The starting design was a 113-residue nanobody set against a methyltransferase FkbM domain-containing protein from Alphaproteobacteria, with all three CDRs and part of its framework facing the target. Every structure and outcome described here is a model's prediction, plausible but untested by experiment. Residues are numbered sequentially along each chain, not by an antibody scheme.

Target sequence: MIKSFKEKYIKNLFFYHIYRYFKYKFRFFKSYGATGEDVLINKIFRKNNGFYVDVGALHPINGSLTYNLYKRGWVGINFDIIDENIRLLKLFRKYDQSINIAISSSSGKVNSYIFHPGSGLNTLEKKWADKWALNLKKNYLTKKVKKTTLTNILNKLKVNNHFDLLNIDVEGHEYEVLNGLDLKKFRPRIITVEIHVGKTEAIFKTSVFKYLKKNNYELISHYFHTSFFKAEEFIITEI

Starting nanobody: DVQLQASGGGSVQAGGSLRLSCVASQNVFDTPLVGWYRQVPGSQRERVALILGDQIVYAGSVEGRFTISRDNAKNSIYLQMNNLKPEDSAVYYCRALANRDYWGQGTQVTVSS

Structure prediction before any mutation:
């Protein structure tokens, strides 16, 4: 009895450690974001069936900050200036609404600078396009596209004023996107926006930071190029 | 305060039909997200049929069998469910994402073999 108990205890402890080894060896977080930013988004938002707005959506899966949410029953609206990207989003993100339009600070038409349909370098900013064309020895095409403000299109679509996530990744046009959004009316709980700075503390000097701070958004994280802003009234109940 | 009242559930044999109704106390169905979800105990609530702006989208498992409709004059949405299968058994919830996120209380659908 004592010898049998001791042997059983040792075997159970051994198999427990083997189980833990394989459990933890295969424990990982799925990420579809370029640098794993979507893992943090999943930690902030534990609920299923939320709503997002994604400006500069690009691809339905690769580099997407919203695909993990989409798989959890979230739906949303995707904006991109490239028609091929929108067709791909409609095909693989059928629960989302995907719209081919530029988002900016005013309505009208604007030049776009297009390297190729799937490129992350496509932009409304000529200075960005010229910089990358020179650095990468590539050409771009200039195409006029329709633009609107987020305020105008979110009103037209009757989007909830307090939707969960606004993601902005538009290759240098981020401030203009934000400046076209009435943040007194539309209060997304979290705004993710690309801010390119050489040193992290330089974020506080950017026009994007100053504008969001003025509208009662708090910077809660900056990860690589992605800044996470929270509406001051939103309470994160889990991280 | 807006309330969504779901009804029309029940028991039916496989191959049968049911029509779910969801009536709102105010006009909340003219919004970018309205629709029906379902939940089997122990699972996440899953999308079944949604009206997303001017689009209608169905889960692949129900496409061709289920039809969502909206009647804004009656503050109602409907789900016509044809050729029901045992795997369609669940609690069905209506939803409207308007100024707030509104959910109905659910209506049970049970499909027997």
């Amino acid at each position: 009895m004592i010898k049998s108990f001791k042997e059983k205890y040792i075997k159970n402890l051994f198999f427990y450690h083997i189980y833990r080894y394989f459990k933890y060896k295969f424990r990982f977080f799925k990420s579809y974001g370029a640098t794993g930013e979507d893992v943090l988004i999943n930690k902030i938002f534990r609920k299923n069936n939320g709503f997002y707005v994604d400006v500069g959506a690009l691809h339905p899966i690769n580099g997407s900050l919203t695909y993990n949410l989409y798989k959890r029953g979230w739906v949303g609206i995707n904006f991109d200036i490239i028609d091929e990207n929108i067709r791909l989003l409609k095909l693989f993100r059928k629960y989302d609404q995907s719209i081919n339009i530029a988002i900016s600070s005013s309505s009208g038409k604007v030049n776009s600078y297009i390297f190729h349909p799937g490129s992350g370098l496509n932009t409304l900013e000529k200075k960005w396009a010229d910089k990358w064309a020179l650095n990468l020895k590539k050409n771009y095409l200039t195409k006029k596209v329709k633009k609107t403000t987020l305020t105008n299109i979110l009103n037209k679509l009757k989007v909830n004023n307090h939707f969960d996530l606004l993601n902005i990744d538009v290759e240098g046009h981020e401030y203009e996107v934000l400046n076209g959004l009435d943040l007194k009316k539309f209060r997304p709980r979290i705004i993710t926006v690309e801010i390119h700075v050489g040193k992290t503390e330089a974020i506080f000097k950017t026009s994007v930071f100053k504008y969001l701070k003025k509208n009662n958004y708090e910077l809660i994280s900056h990860y690589f190029h992605t800044s996470f802003f929270k509406a001051e009234e939103f309470i994160i109940t889990e991280i | 305060d807006v309330q969504l009242q779901a009804s029309g559930g029940g028991s039916v044999q496989a191959g049968g039909s049911l029509r779910l109704s969801c009536v709102a106390s105010q006009n909340v169905f003219d919004t970018p997200l309205v629709g029906w979800y379902r939940q089997v105990p122990g699972s996440q609530r899953e999308r079944v049929a949604l009206i997303l702006g001017d689009q209608i989208v169905y889960a692949g498992s129900v496409e061709g069998r289920f039809t969502i409709s909206r009647d804004n004059a009656k503050n109602s949405i409907y789900l016509q469910m044809n050729n029901l299968k045992p795997e369609d058994s669940a609690v069905y919830y209506c939803r409207a994402l308007a100024n707030r996120d509104y959910w109905g209380q659910g209506t049970q659908v049970t499909v027997s073999s």

In CDR1, Asp30 formed a salt bridge with target Lys158, Pro32 lay against target Lys158 and Val159, and Leu33 against target Val75. CDR2 followed the target loop from Lys94 to Asp96, with side-chain packing from Leu52 and Val57 and backbone hydrogen bonds from Tyr58 and Ala59. In CDR3, Arg95, Leu97 and Ala98 met target Asn49, Phe51 and Asn160, respectively. From the framework, Arg47 hydrogen-bonded to the backbone of target Tyr70 and Trp74, Glu63 paired with target Lys94, and Trp103 rested on target Asn49.

The first trial, G53D, was predicted to leave the starting design the better binder by a wide margin. Gly53 in CDR2 had only grazed target Gln97, and with aspartate there the model found no reliable pose. Glycine may have been useful for its small size or backbone freedom, though there were no new contacts to confirm this.

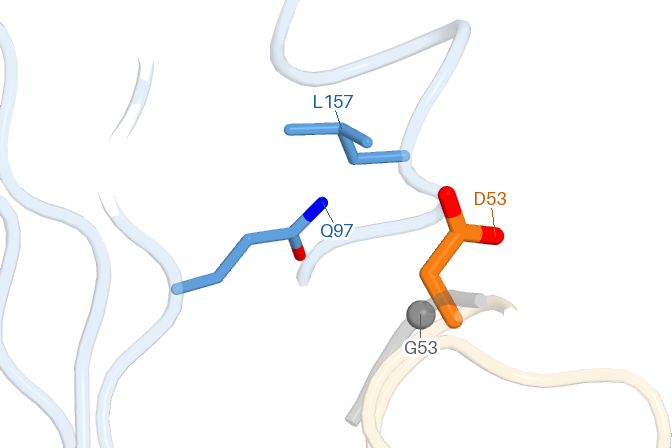
G53D near target Gln97 and Leu157, with the old side chain in gray, the new one in orange and target residues in blue. These views use one predicted model apiece and draw its polar contacts as dashes; the text goes by what most predictions agree on, which may be fewer bonds.

R95E brought a large decrease in predicted binding. The binder's Arg95 had lain against target Asn49 and hydrogen-bonded to its backbone, whereas the glutamate variant could not be placed with confidence. Glutamate is shorter, oppositely charged and unable to donate a hydrogen bond to a carbonyl, which probably cost CDR3 an anchor.

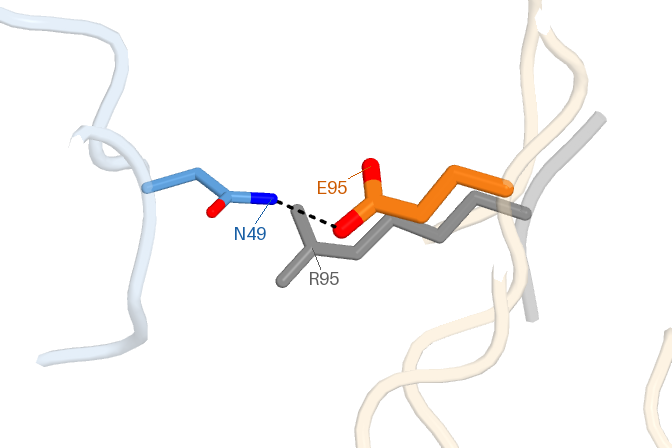
R95E beside target Asn49.

Introduced into the starting design, L50S was a major setback for modelled binding. Leu50 in CDR2 made only glancing contact with target Val75 and Tyr95, yet serine left no convincing pose. Such light contacts hardly explain the loss; the leucine may have supported neighbouring binder side chains.

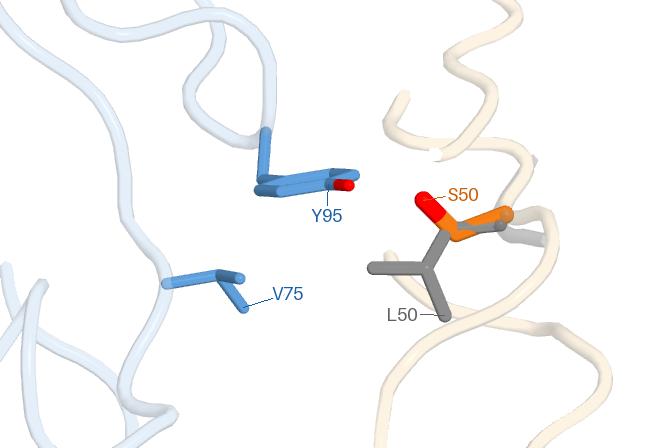
L50S with target Val75 and Tyr95.

With L52F, the nanobody was predicted to grip the target far better. Leu52 had packed against target Tyr95 and Asp96. The phenylalanine kept Asp96 and reached Phe51, Val75, Gly76, Ile77 and Gln97 on the target's strands, while its backbone hydrogen-bonded to Gln97. A broad ring seemed well suited to this largely hydrophobic patch. Elsewhere, framework Gln44 gained contact with target Arg72, and Pro32 lost target Val159. This became the best design so far.

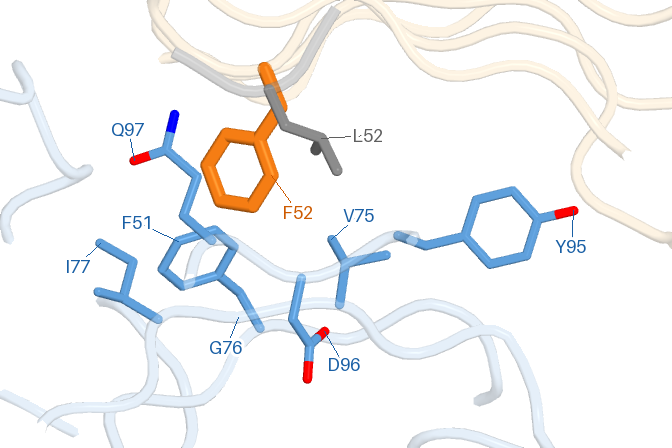
L52F among target Phe51, Val75, Gly76, Ile77, Tyr95, Asp96 and Gln97.

G53D was then tried on the Phe52 design and, versus that design, was predicted to bind worse. This time there was a pose, in which Asp53 merely brushed target Gln97 and Leu157. The neighbouring Phe52 lost both its packing on target Val75 and its backbone hydrogen bond to Gln97. The carboxylate apparently disturbed the loop without finding a partner, and Gly53 stayed.

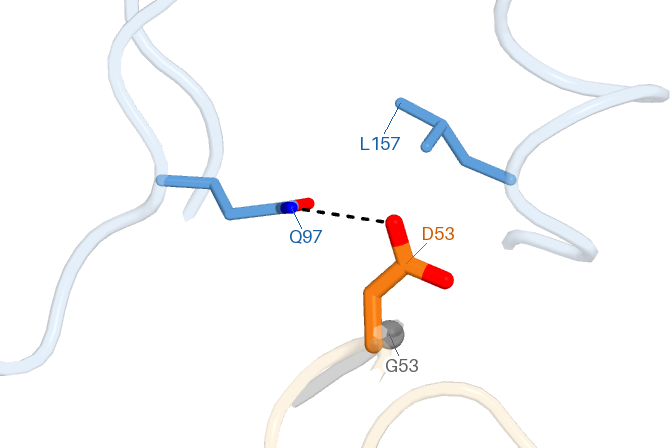
G53D in the Phe52 design, near target Gln97 and Leu157.

The variant carrying F52Y fell far short of the best design so far in computed binding. Phe52 had been spread over the patch around target Phe51, Val75 and Ile77, but tyrosine gave no trustworthy pose. Since the two differ only by a hydroxyl, the likely explanation is that the tip of the ring had neither room nor a partner for one. Phe52 was kept.

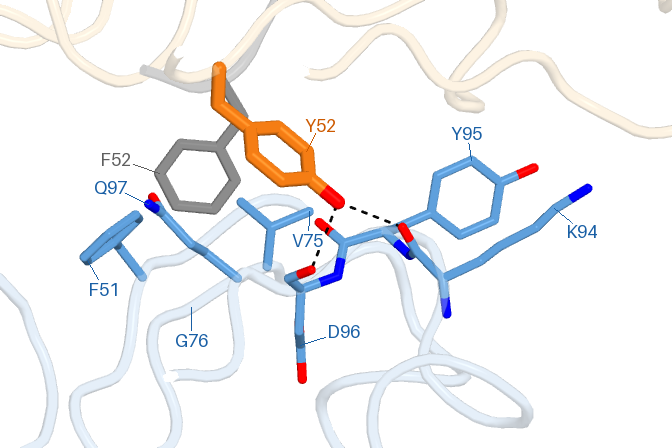
F52Y with target Phe51, Val75, Gly76 and Lys94 through Gln97.

The triple mutation P32W/F52Q/A98Q was predicted to outperform the best design so far, and took its place. Pro32 had touched only target Lys158. Trp32 covered target Phe51, Val75, Gly76, Ile77, Gln97, Leu157 and Val159, hydrogen-bonded to Gln97, and made a backbone-to-backbone hydrogen bond with Lys158. Gln52 gave up the phenylalanine's packing and instead hydrogen-bonded to the backbone of target Tyr95. In effect, CDR1 now supplied the ring that had come from CDR2.

In CDR3, Ala98's backbone hydrogen bond to target Asn160 gave way to a faint contact from Gln98, and Asn99 lost its own bond to that residue. The binder's Asp30 and Thr31 gained contacts with target Lys158, while Leu33 and Leu50 lost packing on target Val75 and Tyr95, respectively. This trial alone could not apportion credit among the three mutations.

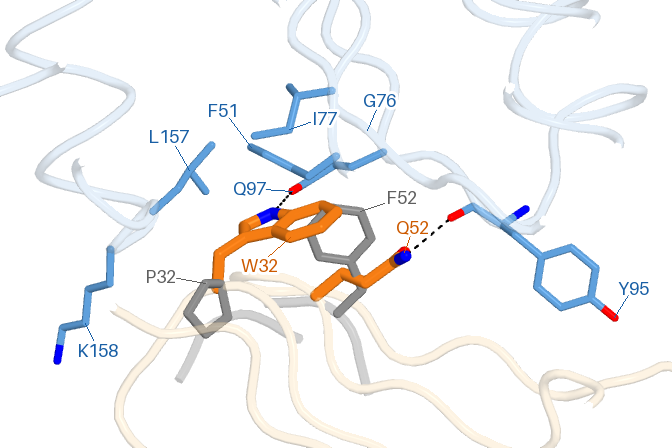
P32W and F52Q with target Phe51, Gly76, Ile77, Tyr95, Gln97, Leu157 and Lys158.

For D101H, the computed change in binding was a steep drop. Asp101 in CDR3 had scarcely reached target Asn49, and with histidine no dependable pose emerged. That contact does not account for the result. The aspartate may have helped shape CDR3, or its charge may have suited the surroundings, and it was retained.

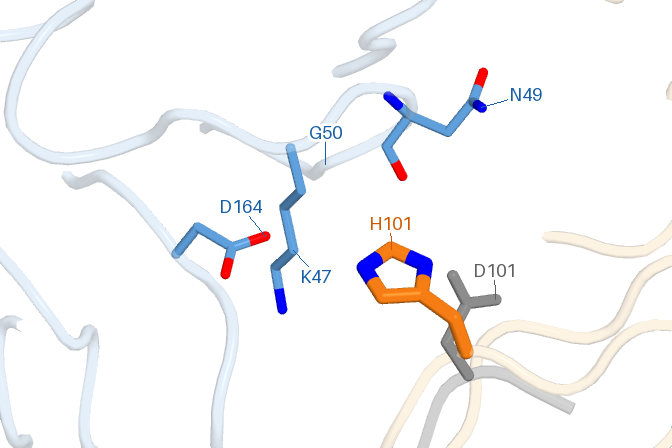
D101H near target Lys47, Asn49, Gly50 and Asp164.

Y58H proved a neutral change for predicted binding. Tyrosine and histidine at this CDR2 position made the same hydrogen bond to target Lys94. Because it came from the binder's backbone, the identity of the ring presumably mattered little. Tyr58 was left in place.

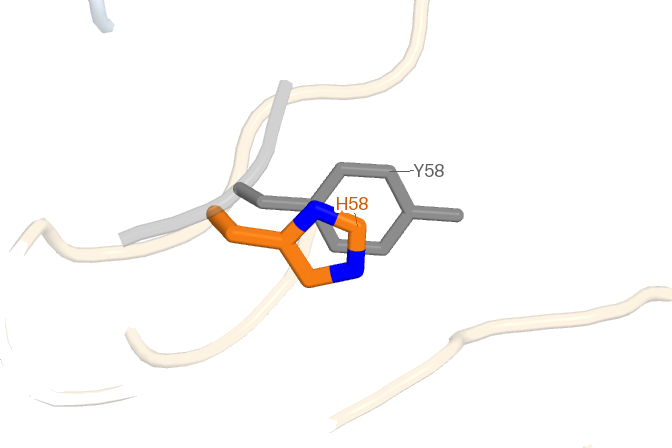
Y58H, with no target residue close enough to be drawn.

With W32P, the modelled grip on the target was much weaker. The restored proline touched only target Leu157 and Lys158, leaving the strand residues that tryptophan had covered. Thr31 lost its hydrogen bond to the backbone of target Lys158, and Gln55 lost its contacts with target Asp96 and Gln97. Leu33 and Leu50 recovered their packing and Gln52 found the backbone of target Gly76, but these did not compensate. This reversal isolated Trp32 as a major contributor when position 52 was glutamine, and the tryptophan stayed.

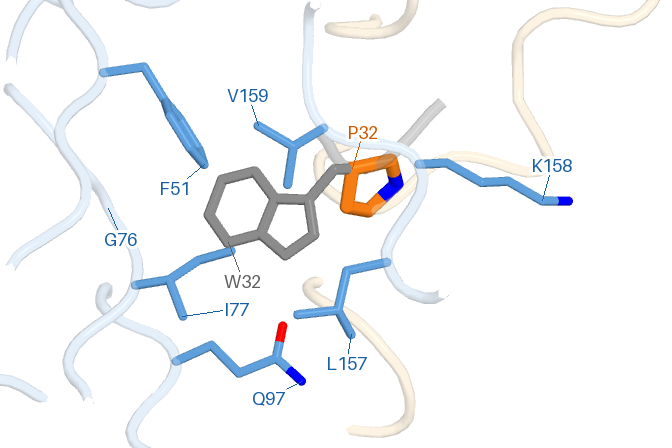
W32P with target Phe51, Gly76, Ile77, Gln97, Leu157, Lys158 and Val159.

Versus the best design so far, Q98A was predicted to bind better, and it was carried forward. Both glutamine and alanine only skimmed target Asn160, so the contacts do not explain the gain. Perhaps a long, flexible side chain with no firm partner was a burden on CDR3. The result suggested that the earlier triple mutation had succeeded despite Gln98.

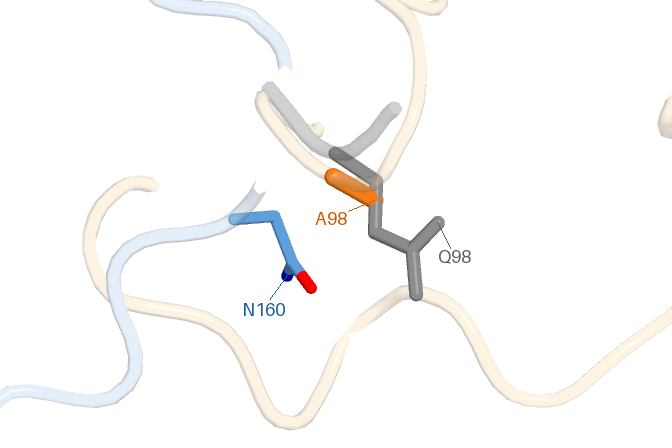
Q98A beside target Asn160.

The design carrying G53V/Y58F/R95K heavily underperformed the best design so far in the model, and was dropped. Val53 packed against target Leu157, which glycine had barely reached, and Phe58 kept the backbone hydrogen bond to target Lys94. Lys95 still bonded to the backbone of target Asn49 but lacked arginine's packing against it. Leu33 gained target Val75, while Gln44 lost target Arg72. Earlier trials made positions 53 and 95 the likelier culprits, but none of these mutations was tested alone.

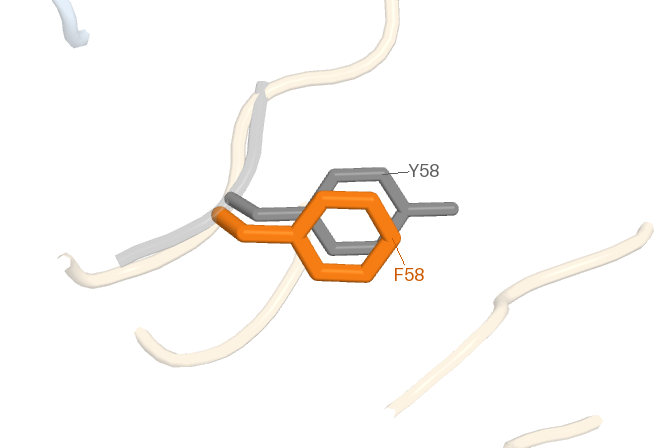
Y58F, with no target residue near enough to be drawn.

L97F was predicted to leave the best design so far much the stronger binder. Leu97 in CDR3 had packed against target Phe51, and phenylalanine added target Asn160 and Phe163. Meanwhile, the binder's Trp32 gained packing on target Gln97 and lost it on Val75. With both residues leaning on Phe51, the bulkier ring may have nudged the tryptophan out of its preferred seat. The extra contacts were no benefit, and Leu97 remained.

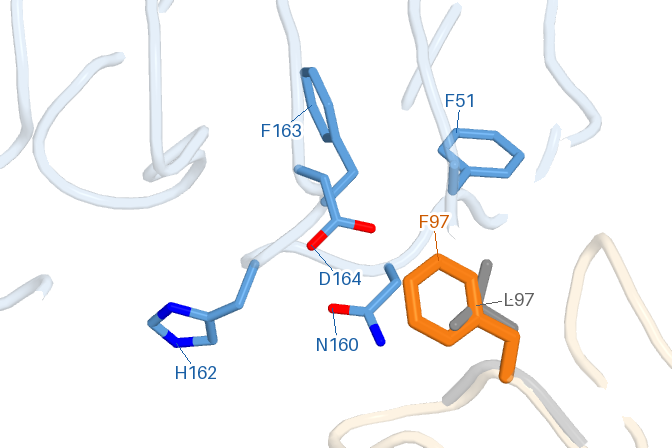
L97F with target Phe51, Asn160, His162, Phe163 and Asp164.

D54S left expected binding essentially unchanged. Asp54 in CDR2 had hydrogen-bonded to target Gln97, whereas serine made no lasting contact with the target. Leu50 regained packing on target Tyr95. Either the hydrogen bond was worth little or that packing offset its loss, and Asp54 was kept.

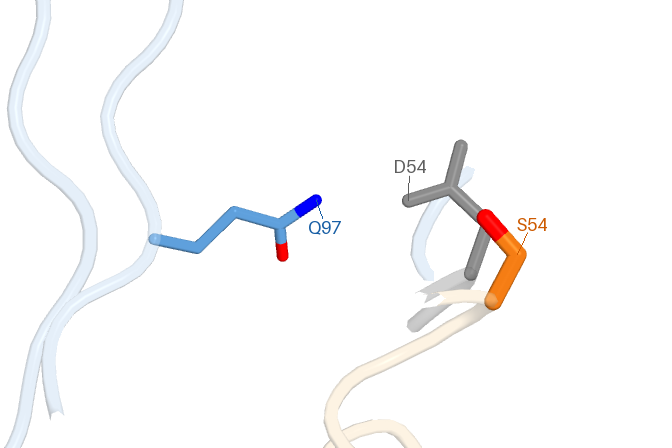
D54S beside target Gln97.

The best design overall was the one obtained with Q98A. It differed from the start only by P32W/L52Q, had a confidently modelled interface, and was predicted to bind far better.

Final nanobody: DVQLQASGGGSVQAGGSLRLSCVASQNVFDTWLVGWYRQVPGSQRERVALIQGDQIVYAGSVEGRFTISRDNAKNSIYLQMNNLKPEDSAVYYCRALANRDYWGQGTQVTVSS

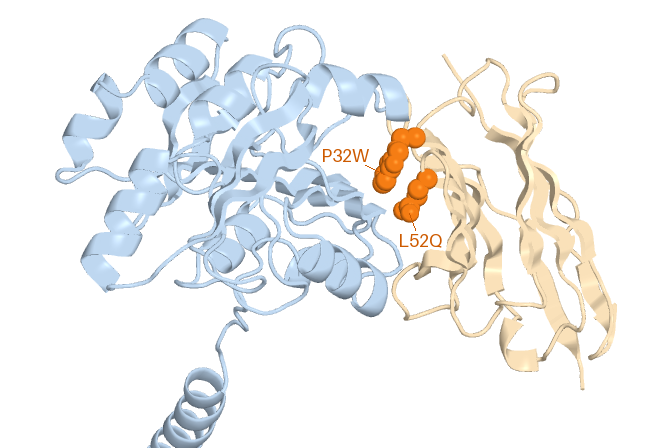
The whole final complex, with the target in pale blue, the binder in pale orange and the side chains that differ from the start as orange spheres.

For this target, the predictions favor above all an aromatic ring on the hydrophobic patch formed by Phe51, Val75, Gly76 and Ile77. The binder's Phe52 could provide it, but the best design used Trp32, which also reached target Leu157 and Val159 and hydrogen-bonded to Gln97 and Lys158, with Gln52 bonding to the target backbone alongside. Around that centre, the predictions favor Arg95 against target Asn49, a leucine at 97, small residues at 53 and 98, and keeping Leu50 and Asp101 despite their light contacts. The salt bridges from Asp30 and Glu63 and the hydrogen bonds from Arg47 were also part of the final interface, although they were never varied. Binder positions 54 and 58 tolerated serine and histidine, respectively. The changes to avoid, by these predictions, are aspartate at 53, glutamate at 95, serine at 50, histidine at 101, tyrosine in place of Phe52, phenylalanine at 97 beside Trp32, and any loss of the ring that covers the patch.